The starting design was an 87-residue minibinder with four helices, set against Ribosomal RNA large subunit methyltransferase H 2 from Caldanaerobacter subterraneus subsp. tengcongensis.

Target sequence: MKIQIIAVGTIKENYIKDGIKFYLDKLKKIYDIEIVEIKEEEDPGTPASREKVLETEGERILYKIDRESFVIALAIEGKEVSTEEFASLVKKAFGMGYKKVVFVIGGSLGIWGKVKERADVNISFSKMTFPHQLTRLLLLEQIYYALL

Starting design: MSKEERENSEGRRRLMRIAKQLYKNIDDEEKAEKYRKEMVGVYKEIAEVNKDDPEASKSQRESAEAVENGDKSELKDYVKFFNEFLK

Computed backbone of the complex, before any changes:
Amino acid sequence: MKIQIIAVGTIKENYIKDGIKFYLDKLKKIYDIEIVEIKEEEDPGTPASREKVLETEGERILYKIDRESFVIALAIEGKEVSTEEFASLVKKAFGMGYKKVVFVIGGSLGIWGKVKERADVNISFSKMTFPHQLTRLLLLEQIYYALL
Amino acid sequence: MSKEERENSEGRRRLMRIAKQLYKNIDDEEKAEKYRKEMVGVYKEIAEVNKDDPEASKSQRESAEAVENGDKSELKDYVKFFNEFLK
């Protein structure tokens, strides 16, 4: 069983890098887990240009997703989940015979509509807006508690 | 598509169909028990398909045990996932 986190952008804060490493090192003892970083495009400030950014990032995301993957997109408009609901979702995905579970974290503009259409489920951690850096750390913590 | 991939894909479709029926019929004891047994059987079949991946096979057997041994409330919560989170 494999876990893939596809995330737009880079982590700049050292304490976040350290937290990600802490959980990733623990998870790697049992699971084949990887983080795939997608280049974040600049926000040009207009609705049309923002849609092009979403499309560019989204095409890169979709290219990384294998056909036989259960895809979980972290989207603000997704279904809000508790820690228990998240753990249940992850365990059920593996129980359904998927070889890979893929988590998608968008950039500052969110996730392209076609990526959300590809996703098997769209979830939200909170209606609050978190930087994608912190969201990646929170995701790893929740995966750790769900599986270990 | 490999034989394993095809069998897993078929198993997932059967799980989703059965889970929908179980959720809809949770208060009909006879139908609910029929679908519970079918769901347990499909999880066990998927575990056999994936026997060469011990973590996958274990996860699927644990899923079978959860469905088999849950009371009505636990079973309803278990199949709620298939009816509320998936598109």

All structures and binding effects here were computed rather than measured, and may be mistaken.

The binder sat around the end of a target helix bearing K92, F94, G95 and M96. On binder helix 1, R12 formed a salt bridge with target E68 and joined L15 and M16 against target M96. Y43 on helix 2 lay over target G95, and S59 on helix 3 met target F94. Helix 4 spread the aromatic rings of Y78, F81, F82 and F85 across a target surface that included V81, L89, K92 and M96.

## Trial 1: S9R+F85L

With S9R+F85L, the modelled interface was about as good as before. Binder S9 had made no stable contact, whereas arginine reached target E68 in a salt bridge. At binder position 85, leucine traded the ring's contacts with target K79, V81 and V121 for F70 and M96. The effects may have cancelled, or both may have been small. The starting design remained the running best.

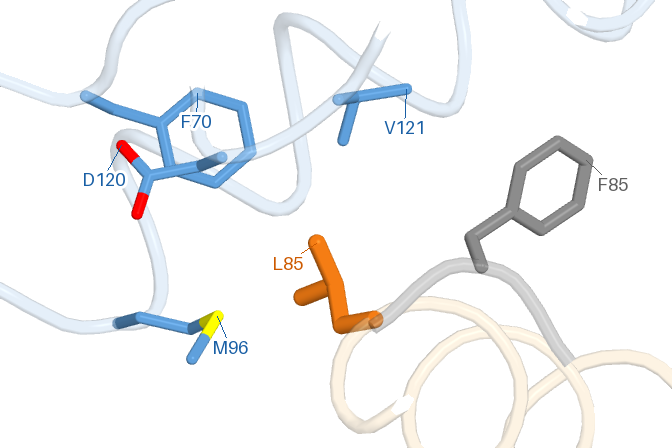
F85L near target F70, M96, D120 and V121, with the old binder laid onto the new pose, the old side chain gray, the new one orange and target residues blue. Throughout, dashed lines are the polar contacts of just the one model drawn; a bond that most other predictions lack is treated as absent in the text.

## Trial 2: R12I+E84D

The replacements R12I+E84D made the modelled interface deteriorate sharply. The binder could no longer be placed reliably. Its R12 had paired with target E68, rested against M96 and Y98, and hydrogen-bonded to the G97 backbone, while its E84 had only grazed target K79. Isoleucine lacks arginine's reach and charge, making R12I the likelier cause.

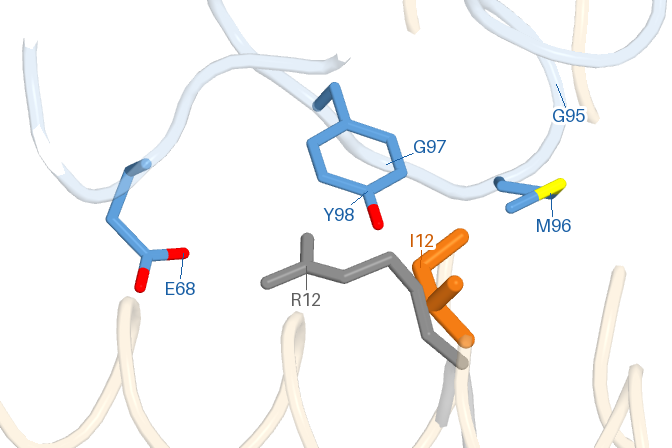
R12I beside target E68, M96, G97 and Y98, with the variant laid onto the earlier pose.

## Trial 3: N8V+S9R

After N8V+S9R, the modelled interface improved, and this variant became the running best. Binder V8 lay against target G97, as asparagine had. Binder R9 again paired with target E68, despite the nearby positive charge of target R67. Elsewhere, binder R12 lost its hydrogen bond to target G97, and binder Q60 left target G95. The added salt bridge plausibly helped, though it had brought no net gain alongside F85L.

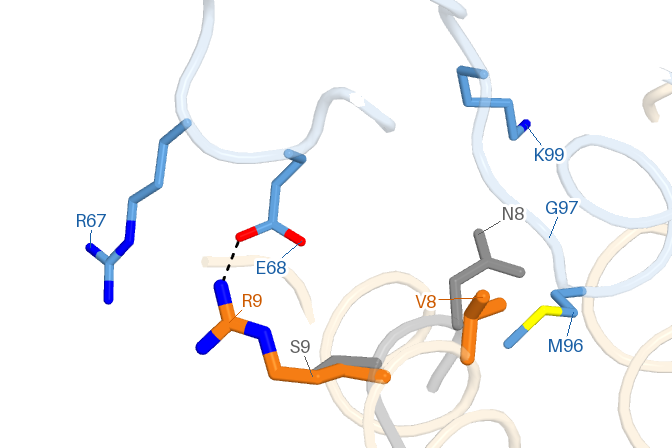
N8V+S9R with target R67, E68, M96, G97 and K99.

## Trial 4: R12K+Y78E

R12K+Y78E caused a large deterioration of the modelled interface. No dependable pose emerged. Lysine kept the charge at binder position 12, but not the flat guanidinium group that may have suited target E68 and Y98. Glutamate removed the binder ring that had leaned on target K92, and offering that lysine an opposite charge did not rescue the pair.

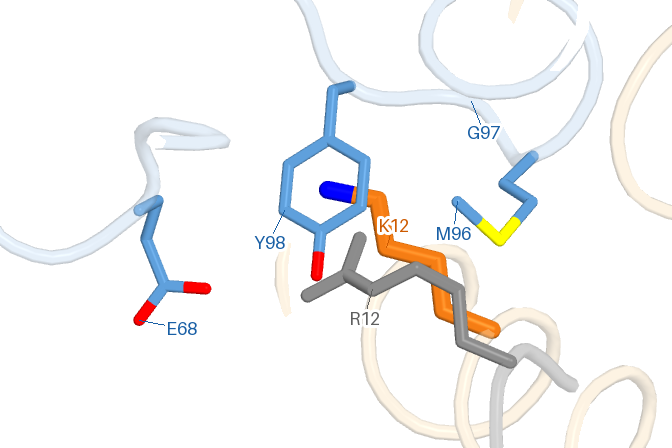
R12K among target E68, M96, G97 and Y98.

## Trial 5: R12G+E84N

Under R12G+E84N, the modelled interface deteriorated severely, leaving the binder's position uncertain. In the running best, binder R12 and E84 formed salt bridges with target E68 and K79 respectively, and the replacements removed both binder charges. Glycine also left no side chain to cover target M96 and Y98, and may have loosened helix 1.

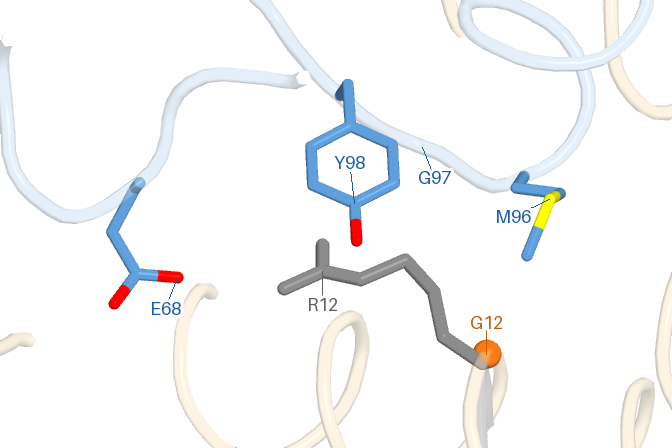
R12G overlaid on the earlier pose, with target E68, M96, G97 and Y98.

## Trial 6: A56L+S59V

A56L+S59V improved the modelled interface, and both replacements were carried forward. Binder A56 had no lasting contact in the running best, but leucine reached target F94 and K99. Binder V59 kept serine's contact with target F94 and added M1 and K91. Binder Y43 and Q60 also settled onto target G95, and binder I46 onto target M96. Larger nonpolar side chains probably filled the space around target F94 better, although their separate shares were unclear.

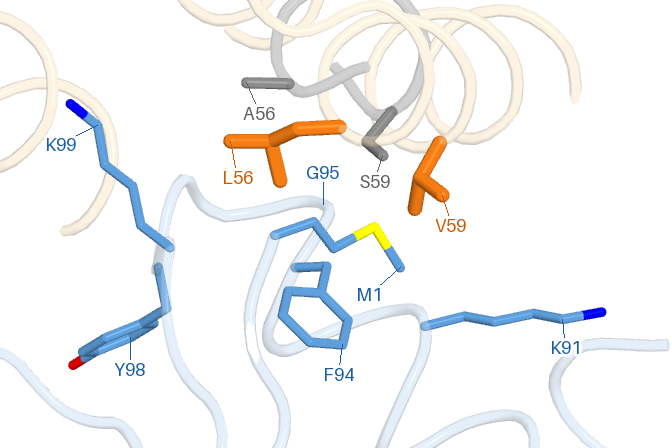
A56L+S59V facing target M1, K91, F94 and K99.

## Trial 7: V59L+F81K

With V59L+F81K, the modelled interface deteriorated greatly. Binder F81 had lain across target E85, S88, L89 and K92, whereas lysine merely brushed K92. Binder L59 retained target M1 and F94 but lost K91. A new contact between binder F85 and target L89 did not compensate. Exchanging a broad ring for a positive charge beside a target lysine looked like the larger problem.

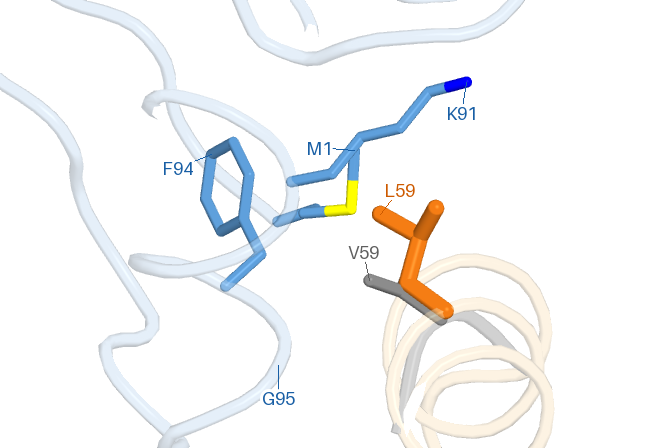
V59L next to target M1, K91, F94 and G95.

## Trial 8: F82L+K87E

The pair F82L+K87E improved the modelled interface greatly and entered the running best. Binder L82 stayed on target K92 but gave up M96. Binder K87 had only skimmed target D120, and glutamate found no regular partner.

The new contacts lay elsewhere: binder M16 met target M96, and binder L86 met target L89 and A93, while binder I46 and V59 lost target M96 and K91 respectively. A smaller residue at 82 may have let its neighbours sit closer, and glutamate may have suited this lysine-rich face, but the direct contacts did not explain so large a gain.

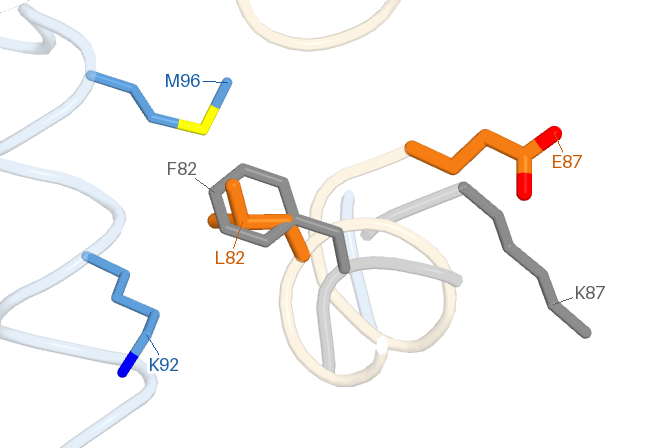
F82L+K87E shown with target K92 and M96.

## Trial 9: R9K+F81N

R9K+F81N brought a steep deterioration in the modelled interface. Binder K9 preserved the salt bridge to target E68, but binder R12 lost its own. At binder position 81, small, polar asparagine kept only a glancing contact with target K92, and binder E84 and F85 came away from target K79. Weaker anchoring of helices 1 and 4 apparently outweighed new contacts from binder E55 to target I30 and Y31.

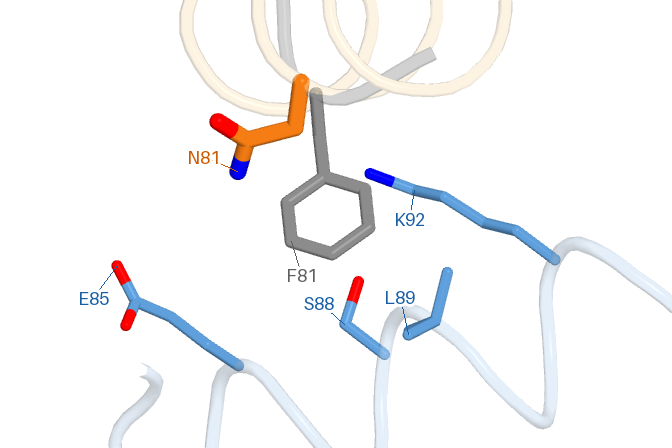
F81N opposite target E85, S88, L89 and K92.

## Trial 10: Y43T+V59L

Following Y43T+V59L, the modelled interface deteriorated markedly. Binder T43 scarcely reached target G95, which tyrosine had covered. Binder L59 touched target M1 and F94 just as valine had. Farther away, binder F81 lost target E85 and S88, and binder L82 lost target K92. Either the shorter residue at 43 or the longer one at 59 may have shifted how the binder sat.

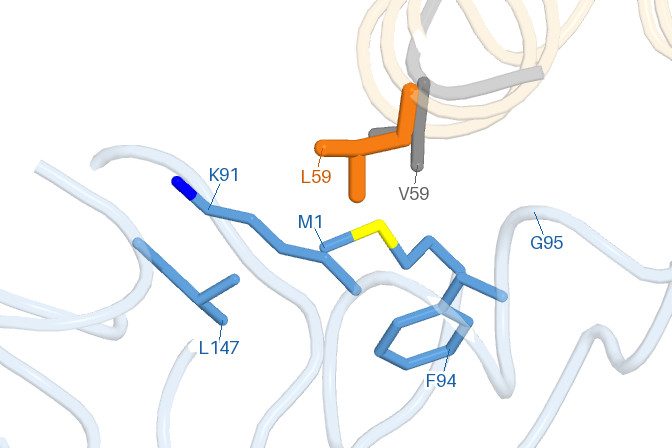
V59L with target M1, K91, F94, G95 and L147.

## Trial 11: R12A+L56M

When R12A+L56M was introduced, the modelled interface deteriorated heavily, and no trustworthy placement remained. Alanine could not supply binder R12's salt bridge to target E68 or its reach across M96 and Y98. Methionine kept binder position 56 nonpolar where leucine had met target M1, F94 and K99, so it seemed the milder change.

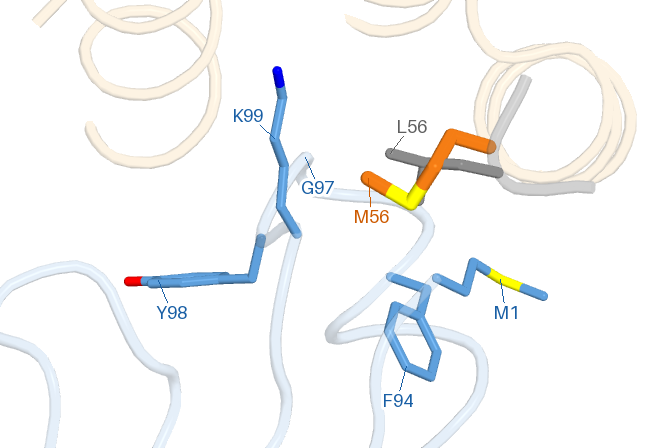
L56M near target M1, F94, Y98 and K99.

## Trial 12: Y43T+F81H

Y43T+F81H led the modelled interface to deteriorate badly, with the binding arrangement unresolved. Threonine removed the binder ring over target G95. Histidine kept a ring at binder position 81, but a smaller, more polar one, probably less suited to target L89 and the hydrocarbon stem of K92. Either replacement could have been responsible.

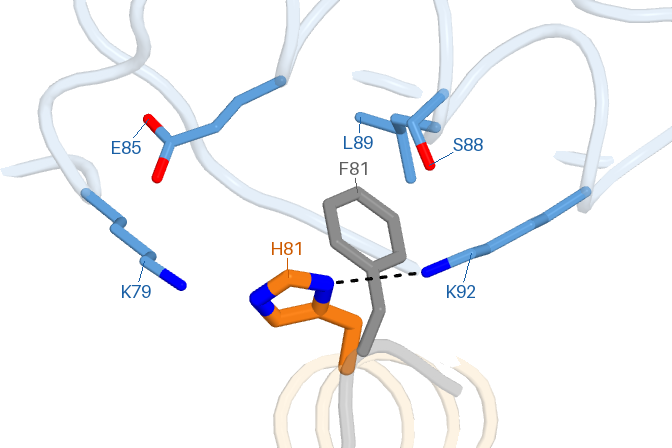
F81H alongside target E85, S88, L89 and K92.

## Trial 13: V8N+L56A

Restoring two starting residues through V8N+L56A left the modelled interface essentially level, and the running best kept V8 and L56. Binder N8 still touched target G97, while binder A56 held target M1 but lost F94 and K99. Binder E4 gained a salt bridge to target K99 and binder I46 reached target M96, perhaps in compensation. Neither V8 nor L56 appeared essential in this setting.

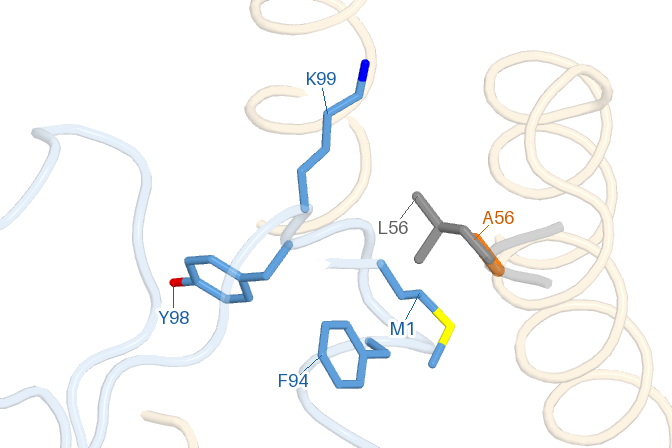
L56A beside target M1, F94, Y98 and K99.

## Trial 14: L15M+L86P

With L15M+L86P came a major deterioration of the modelled interface. Binder M15 still met target M96. Binder L86, however, had nestled among target F70, L89, K92, A93 and M96, and proline touched only D120. Binder R12 also lost its salt bridge to target E68, and binder E84 its backbone hydrogen bond to target K79. Vacating that largely nonpolar patch was the likeliest explanation.

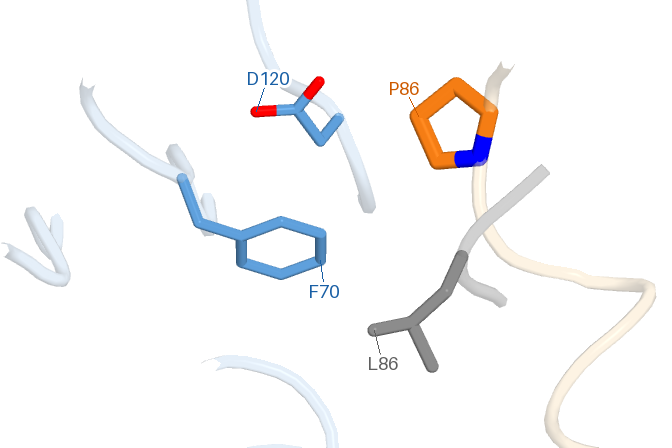
L86P with target F70 and D120, the old binder laid onto the new pose.

## Trial 15: L15W+M16W

The double replacement L15W+M16W made the modelled interface deteriorate drastically. The prediction did not settle on a pose. Binder L15 and M16 had both rested on target M96, and two bulky, rigid indole rings probably overcrowded that site or disturbed the binder's own core.

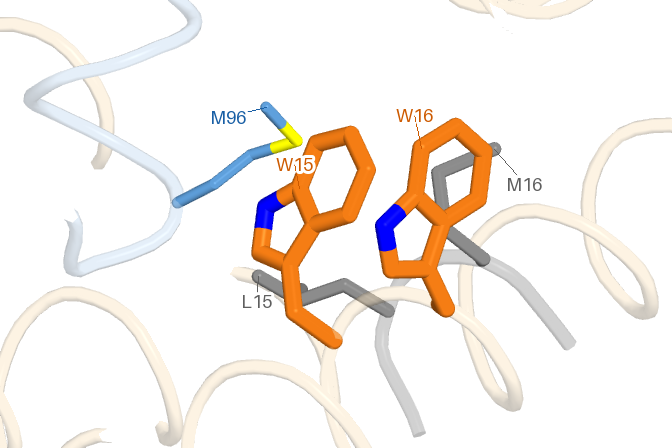
L15W+M16W around target M96.

## Trial 16: L15F+E55V

After L15F+E55V, the modelled interface deteriorated substantially, and the binder's orientation became doubtful. Binder E55 had made only faint contact with target M1, whereas binder L15 sat directly on target M96. A ring may have fitted poorly in leucine's place, although valine, a weaker helix former than glutamate, could also have unsettled helix 3.

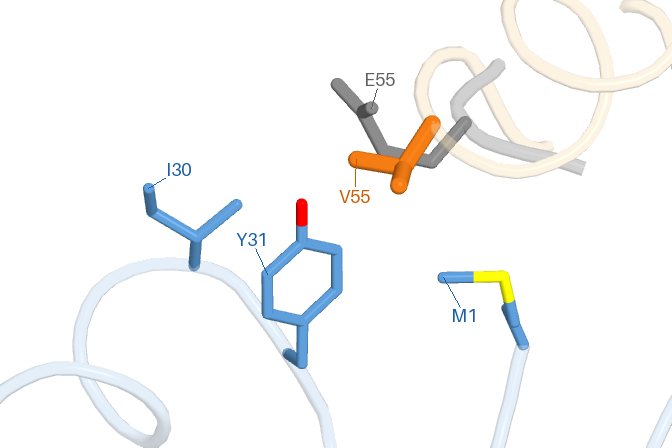
E55V near target M1, I30 and Y31.

## Trial 17: L15Y+Q60R

L15Y+Q60R produced a severe deterioration of the modelled interface, with no credible pose. Tyrosine put another ring where binder L15 had met target M96. Binder Q60 had lain against target G95 and hydrogen-bonded to the F94 backbone, a close fit that the longer, charged arginine may have been unable to reproduce.

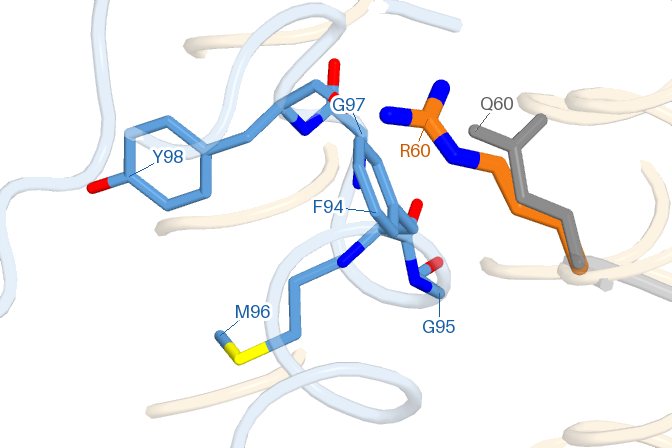
Q60R superimposed on the earlier pose, with target F94, G95, M96 and G97.

## Trial 18: Y43P+F85H

Under Y43P+F85H, the modelled interface deteriorated sharply, and the complex could not be predicted with confidence. Proline removed the binder's cover over target G95 and probably distorted helix 2. Histidine brought polarity where binder F85 had lain against target K79 and the nonpolar V81 and L89.

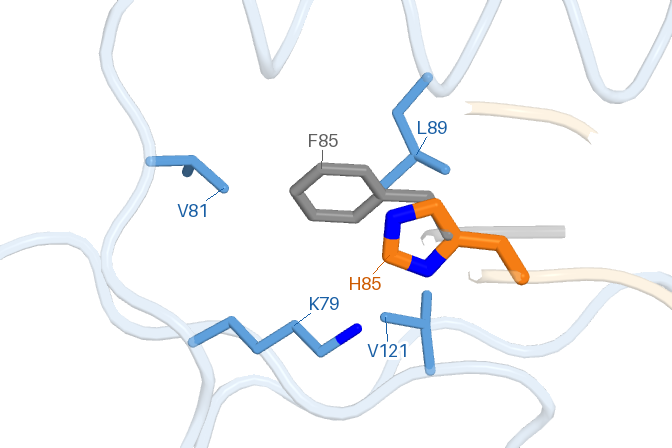
F85H laid onto the earlier pose, with target K79, V81, L89 and V121.

## Trial 19: R12D+F81D

R12D+F81D caused the modelled interface to deteriorate greatly, leaving no reliable bound arrangement. At binder position 12, aspartate would be expected to repel target E68, arginine's former partner. At binder position 81, it substituted a short, charged group for the ring that had covered target L89. Both changes plausibly contributed.

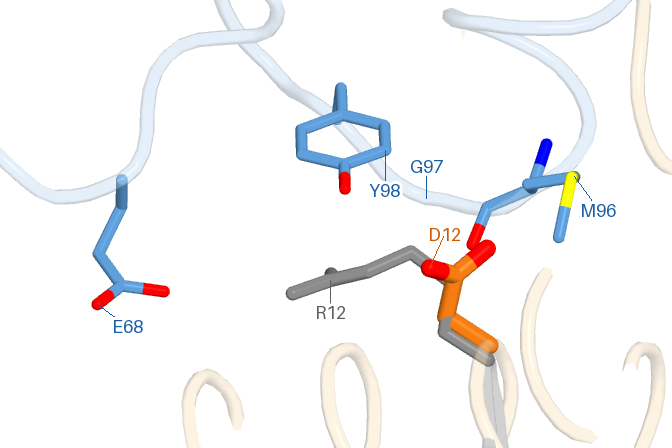
R12D placed on the earlier pose, with target E68, M96, G97 and Y98.

## The best design and what the predictions favored

The overall best was the design from trial 8, carrying N8V+S9R+A56L+S59V+F82L+K87E. Its modelled interface was confidently placed and greatly improved over the start.

Final design: MSKEEREVREGRRRLMRIAKQLYKNIDDEEKAEKYRKEMVGVYKEIAEVNKDDPELSKVQRESAEAVENGDKSELKDYVKFLNEFLE

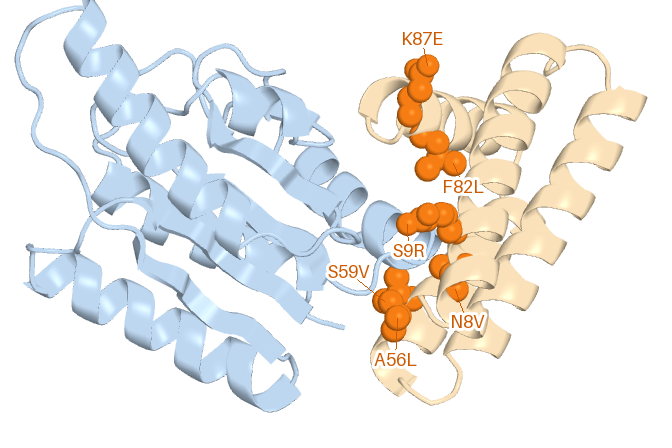
The whole final complex, with the target pale blue, the binder pale orange and side chains that differ from the start as orange spheres.

The predictions favored a binder that enclosed target F94, G95 and M96, with positive charge toward target E68 and a broad nonpolar face toward target L89. Because replacements always came in pairs, the preferences at single positions remained inferences.

On binder helix 1, the favored residues were arginine at 12, combining a salt bridge with packing, another arginine at 9 near target E68, and leucine and methionine at 15 and 16 against target M96. Around target F94 and G95, they were the binder's Y43 ring, a compact valine at 59 and a hydrogen-bonding glutamine at 60. Toward the binder's C terminus, the predictions favored phenylalanines at 81 and 85, leucine at 86 reaching target F70, L89 and A93, and L82 together with E87. Binder positions 8 and 56 were more forgiving.

The changes to avoid in the binder, as far as the predictions went, were replacing R12, even with lysine, putting aromatic bulk at 15, placing polar or charged residues at 81, removing the ring at 43, lengthening V59 to leucine and introducing proline at 86.